Engineer: A glutamine on one of the target's helices sits where the binder's CDR2 and CDR3 loops meet. The target is the N-terminal SAM-like domain of a phage integrase from Thiothrix, and the binder is a 126-residue nanobody.

The target sequence is MNIKSLLERSVPGAKSTLNAHLKRATQLAQAIHAHYPCKTPYQWQAKHLRWYLETQTSSLANATRYDYWRTCRAVADALGKWPDWEPHLRGDWNHHPTRGLGGRPPKLTNRQKKH

The starting nanobody is QVQLVESGGGLVQAGGSLRLSCAASGRGADNFAMGWFRQAQGKEREFVATILYVLELTYYTNSVKGRFTISRDDATNTVYLQMNSLKPEDTAIYYCAAVPFINFDEIEEESGYDYWGQGTQVTVSS

The predicted pose of the binder on its target:
Amino acid sequence: MNIKSLLERSVPGAKSTLNAHLKRATQLAQAIHAHYPCKTPYQWQAKHLRWYLETQTSSLANATRYDYWRTCRAVADALGKWPDWEPHLRGDWNHHPTRGLGGRPPKLTNRQKKH
Amino acid sequence: QVQLVESGGGLVQAGGSLRLSCAASGRGADNFAMGWFRQAQGKEREFVATILYVLELTYYTNSVKGRFTISRDDATNTVYLQMNSLKPEDTAIYYCAAVPFINFDEIEEESGYDYWGQGTQVTVSS
């Protein structure tokens, strides 16, 4: 079963939503398979998706990182793995772009002092 | 260095079939996205088909859907284009193209691919 068929199982509805997930899944799968000895998504573990979110989306806008996390969820759902993988996929990327925003972020003075 | 070697072109009557081959060699070639473009005399080179090995996904230009099939042999790093129900308008030089990492938005664009073969002629007579 290819990635398109997998995503169709977990992303019902409009073809534009499926195509957006397919585009992101194509990018992340190529990166994972270039970095790890995995040949198909059936060989993936949570660490592969986490590696992508952590290292390959770090320069992207928060909304784009959130979209990649949503795609990771769709793939994991299709594989029947989301409950097991979800705790390992939490990070800076899995918050809706409007959640927690009230304009500019707070100053980071206390966090910089912790160094 | 990556090298692409095409074969399988030739002369065939309309309605006939041909199978093109493209063998890829070089470091990392087993993970490349690979595909075919074609150029008819007097026209721009156009996308035909691409296969993404890691996802087993295939993409075709509309005029070849249902007639052409792209496939891959992992053991030999070879991509095939099976061309059935050939028409005179399929007459072109067919080029193999490859890239280590294909941008989804550039799958149908020449700019999406880094490596190119020298081409093989396909001629379909009426």

Analyst: That glutamine is the target's Q30, numbering each chain sequentially rather than by an antibody scheme. All structures and binding effects here are computed predictions, not experimental findings. Each variant is compared with the baseline, the best design so far.

Engineer: Take L57F/F101W/I102V. The binder's L57, in CDR2, rests on the target's N2, I3 and K4. In CDR3, F101 lies against the target's Q27, Q30 and A31, and I102's backbone hydrogen-bonds to Q30. Does this enhance affinity, reduce it or neither?

Analyst: It sharply reduces predicted affinity, and no reliable pose emerges. The larger rings may crowd the interface, but no single edit can be blamed.

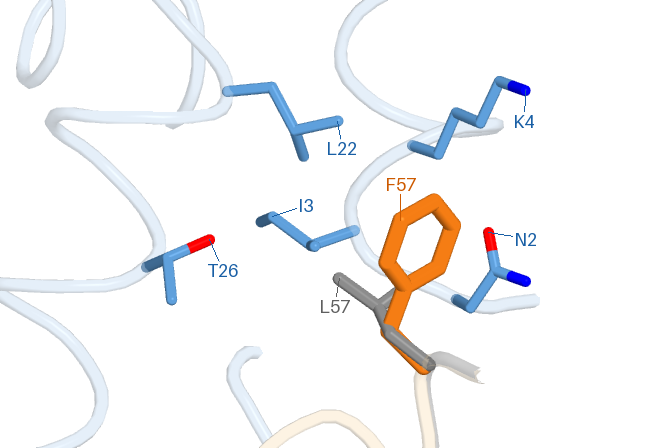
L57F is overlaid on the earlier pose near target N2, I3 and K4, with the old side chain gray, the new one orange and target residues blue. Each close-up shows one of several predicted models, with close polar atoms joined by dashes; the description keeps to bonds found in a majority of the models.

Engineer: L57P/F101Y replaces the same leucine by K4 and phenylalanine by Q30. Does binding rise?

Analyst: No, predicted binding falls steeply, leaving the docking uncertain. Proline could distort CDR2, though its effect can't be separated from the tyrosine's.

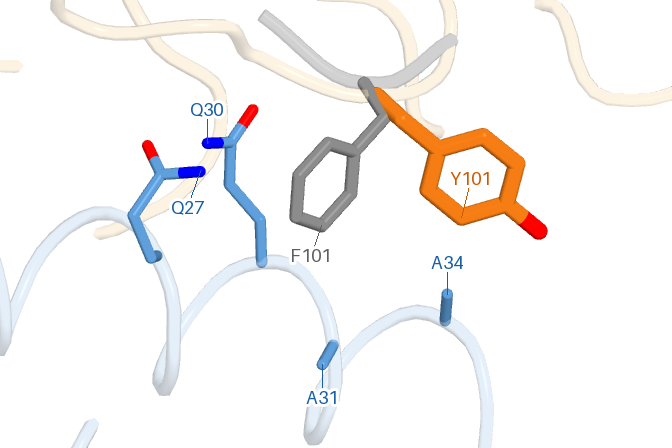
F101Y is overlaid on the earlier pose beside target Q27, Q30, A31 and A34.

Engineer: Is F101Y/F104L/D105E neutral? Besides F101, it alters CDR3's F104, which covers the target's L22, K23 and T26 and has a backbone hydrogen bond to Q27, and D105, which forms a salt bridge with K23.

Analyst: No, it's predicted to be highly detrimental, with no dependable complex. Leucine offers less surface and glutamate lengthens the acid, so either might disturb the fit around K23.

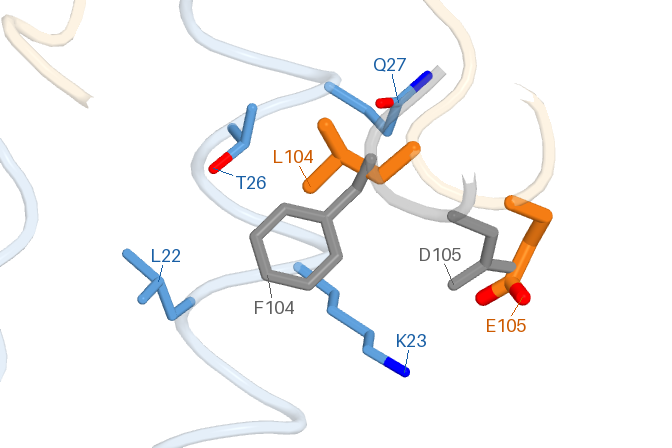
F104L and D105E are shown with target L22, K23, T26 and Q27.

Engineer: How would you categorise F104E, an acid replacing the ring over L22, K23 and T26?

Analyst: As strongly affinity-reducing in the prediction, with no settled pose. Although K23 is positive, this patch probably needs a broad surface against its nonpolar atoms.

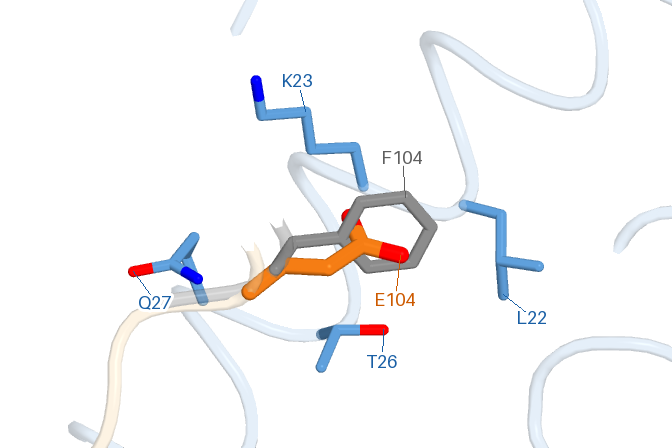
F104E is shown with target L22, K23, T26 and Q27.

Engineer: Does binding rise after F101D, which removes the ring against Q27, Q30 and A31?

Analyst: No, it's predicted to stay about flat, so the baseline stands. The aspartate only grazes Q30. In CDR2, the binder's V54 trades the target's H33 for A29, while L55 leaves T26 for A25 and P41. The ring at 101 seems dispensable, perhaps because CDR2 can resettle.

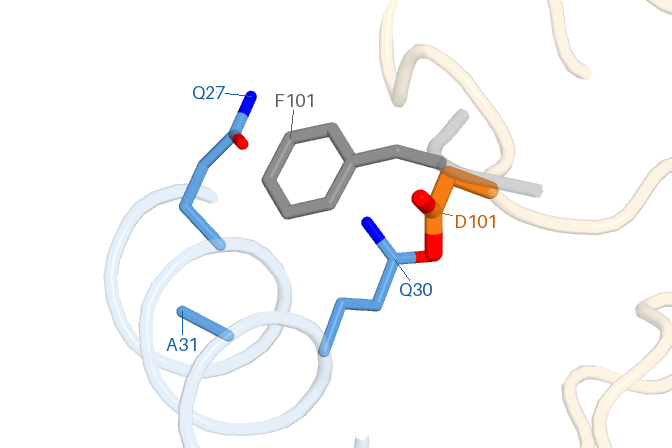
F101D is shown with target Q27, Q30 and A31.

Engineer: Is Y59Q/F104D neutral? CDR2's Y59 only brushes T26, while F104 lies against it.

Analyst: No, the predicted harm is large, and the binder has no clear placement. That resembles F104E, so losing the ring could suffice, though Y59Q may contribute.

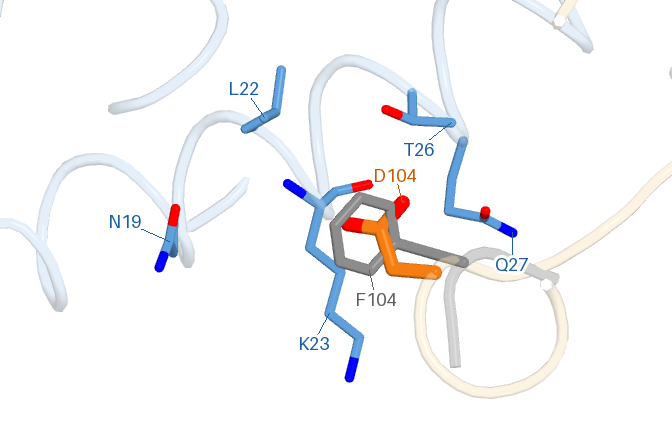
F104D is overlaid on the earlier pose near target L22, K23, T26 and Q27.

Engineer: Which category fits L57E, at the leucine touching N2, I3 and K4?

Analyst: Affinity-reducing, by a wide predicted margin, and without a trustworthy pose. A possible pairing with K4 apparently can't replace the leucine's hydrophobic contact.

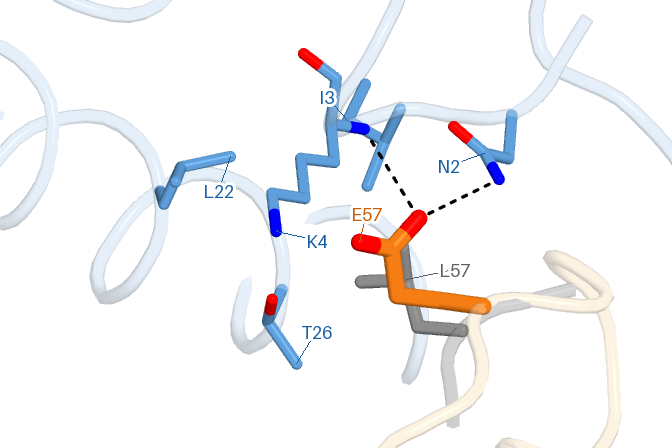
L57E is shown with target N2, I3, K4, L22 and T26.

Engineer: L55D/F104K changes the CDR2 leucine nestled against I3, T26 and A29, along with the ring over K23. Does binding go up?

Analyst: No, it's predicted to drop heavily, and the docking is unresolved. Both edits put charge on largely nonpolar contacts, and the lysine may also repel K23.

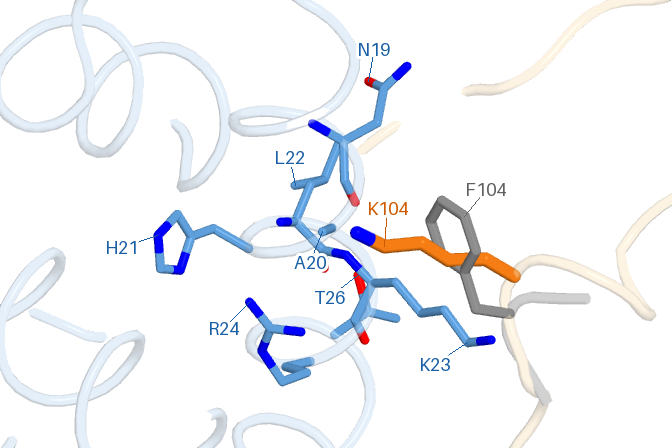
F104K is overlaid on the earlier pose near target L22, K23, R24 and T26.

Engineer: Is L55T/I102L neutral? It replaces that leucine by I3 and the isoleucine whose backbone bonds to Q30.

Analyst: No, it's expected to be very damaging, with no convincing complex. Threonine may underfill the space by I3 and A29, or leucine may shift the CDR3 backbone.

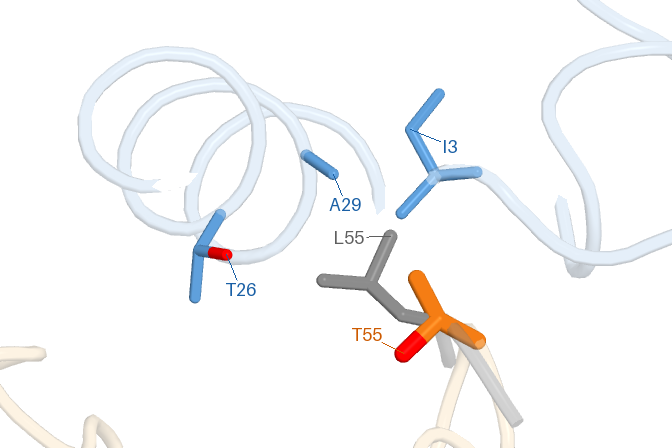
L55T is overlaid on the earlier pose beside target I3, T26 and A29.

Engineer: How does L57M/I102N classify, changing the residues against K4 and Q30?

Analyst: Predicted affinity is much reduced, and no pose is credible. Methionine stays hydrophobic and asparagine could keep a backbone bond, so the starting contacts don't readily explain it.

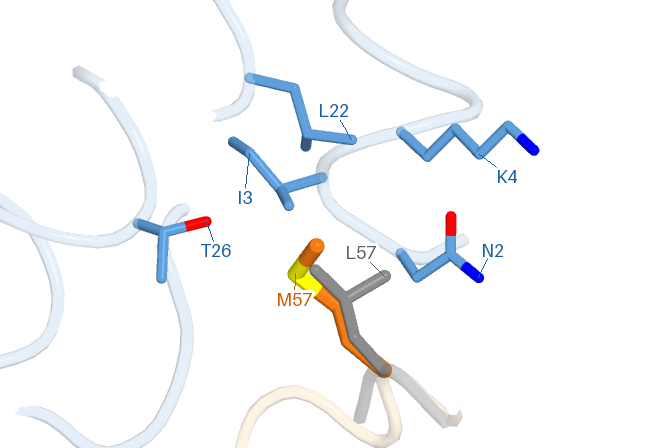
L57M is overlaid on the earlier pose near target N2, I3 and K4.

Engineer: Does F101D/I102F/N103S raise binding? It spans the CDR3 residues along Q30 and N103, which just reaches Q27.

Analyst: No, computed binding plunges and the placement becomes unreliable. F101D alone is tolerated, which points to I102F, N103S or the combination.

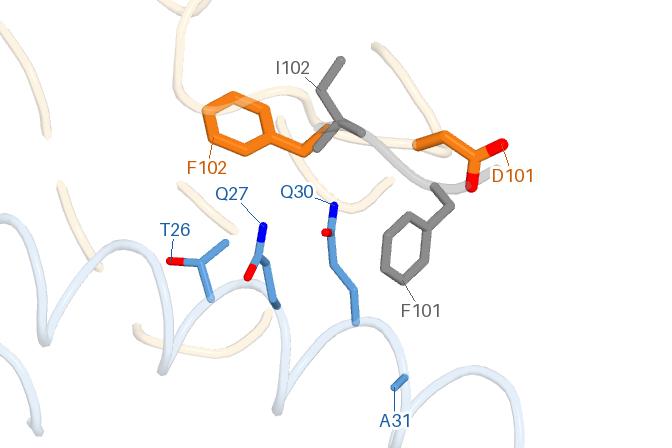
F101D and I102F are shown with target T26, Q27, Q30 and A31.

Engineer: Is L57K neutral, putting a positive charge against N2, I3 and K4?

Analyst: No, it's strongly detrimental in the prediction, with no firm pose. Since glutamate also fares badly here, losing leucine's nonpolar shape is a likelier explanation than repulsion from K4 alone.

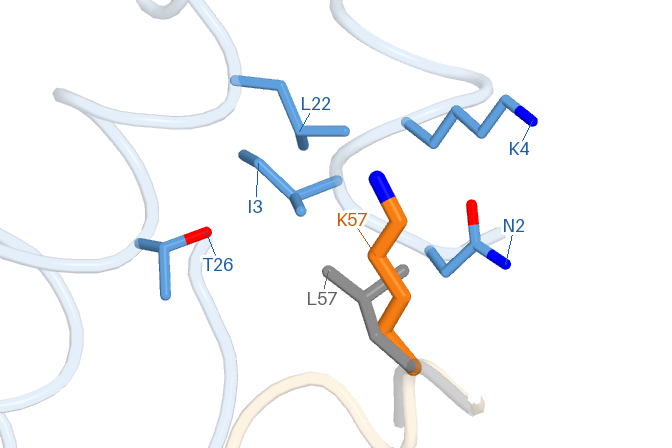
L57K is overlaid on the earlier pose near target N2, I3 and K4.

Engineer: Where does V54S/E56H fall? In CDR2, V54 leans on Q30 and H33, and E56 skims N2.

Analyst: It's predicted to reduce affinity greatly, leaving the arrangement in doubt. Serine gives up valine's nonpolar bulk, a plausible cost, but the histidine's share is unknown.

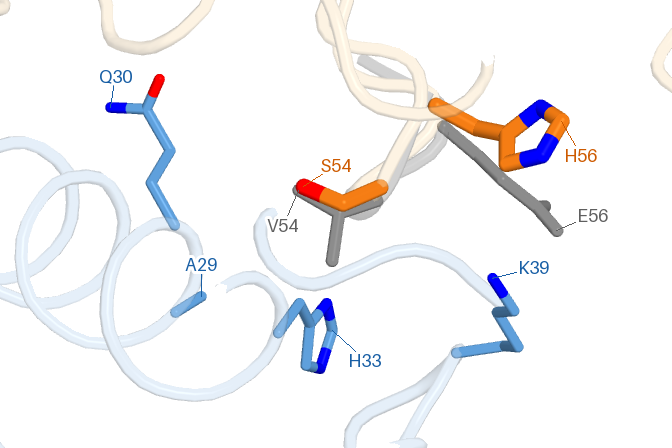
V54S and E56H are shown with target A29, Q30, H33 and K39.

Engineer: Does binding rise with A29N/F32H? These are the binder's own A29 and F32, in CDR1, and neither touches the target steadily.

Analyst: Yes, predicted binding rises, and this becomes the baseline. N29 still has no steady contact, but H32 settles against Q30 and hydrogen-bonds to the target's H33. The binder's Y53 gains contact with H33, V54 with the target's A29, and L55 with P41, while F101 loses A31. Histidine's ring offers hydrogen bonding that phenylalanine lacks, a likely benefit, though N29 could also shape the loop.

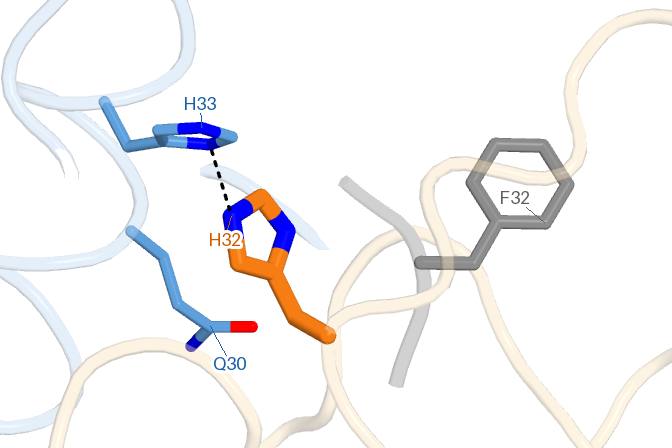
F32H is shown with target Q30 and H33.

Engineer: Is F104Y neutral, adding a hydroxyl to the ring over L22, K23 and T26?

Analyst: No, it's predicted to be beneficial, and it joins the baseline. Tyrosine keeps those contacts and regains the backbone bond to Q27, which the preceding baseline lacks, while D105 now also nestles against K23. Keeping the ring probably preserves the fit that the other replacements give up. The hydroxyl has no evident partner, so its role is unclear.

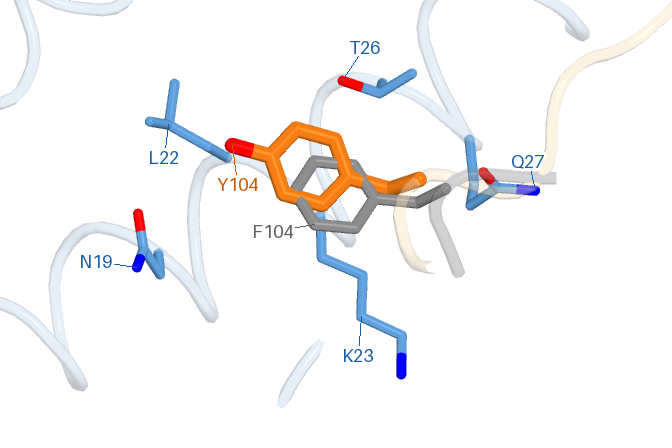
F104Y is shown with target N19, L22, K23, T26 and Q27.

Engineer: How would you categorise N31L/M34Y/P100V? CDR1's N31 and M34 have no steady target contact, and CDR3's P100 only grazes Q30.

Analyst: As affinity-enhancing in the prediction, so all three carry forward. L31 and Y34 still lack steady contacts, and V100 still just brushes Q30. Elsewhere, H32 now rests on H33, V54 on P41 and L57 on L22, while Y53 loses contact with the target's K39 and Y104 loses its bond to Q27. The effect is probably indirect, through loop shape, and can't be assigned to one edit.

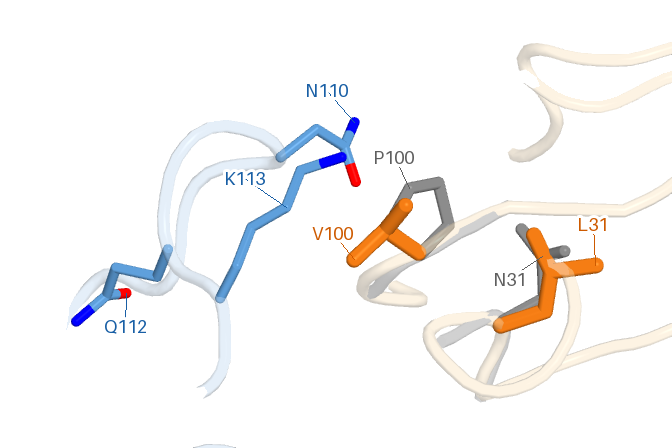
P100V and N31L are shown with target N110, Q112 and K113, with the old binder overlaid on the new pose.

Engineer: Which design is best overall?

Analyst: The one carrying A29N/N31L/F32H/M34Y/P100V/F104Y. Its predicted binding is far better than the start's, and its modelled interface is confident.

Its sequence is QVQLVESGGGLVQAGGSLRLSCAASGRGNDLHAYGWFRQAQGKEREFVATILYVLELTYYTNSVKGRFTISRDDATNTVYLQMNSLKPEDTAIYYCAAVVFINYDEIEEESGYDYWGQGTQVTVSS

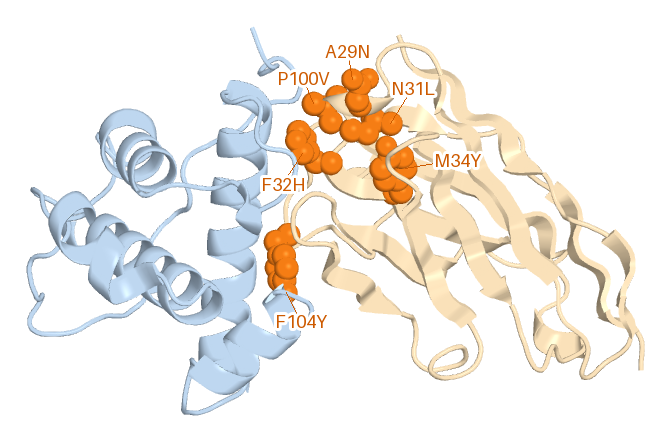
The whole final complex is shown with the target pale blue, the binder pale orange and the side chains that differ from the start as orange spheres.

Engineer: So what does this target want from a binder?

Analyst: The predictions favor a hydrophobic CDR2, with the binder's V54 on the target's A29, H33 and P41, L55 on I3, A25, A29 and P41, and L57 on K4 and L22. They favor an aromatic ring at 104, preferably tyrosine, over L22, K23 and T26. Around that core, the best design hydrogen-bonds H32 and Y53 to the target's H33 and I102's backbone to Q30. It also pairs D105 with K23 and framework D74 with K39.

The predictions argue against either charge at 57 and an acid at 104, even with target lysines nearby. Edits at 54, 55 and 102 look risky too, though they appear only in combinations. Position 101 tolerates aspartate in the starting design, so the ring to protect is the one at 104.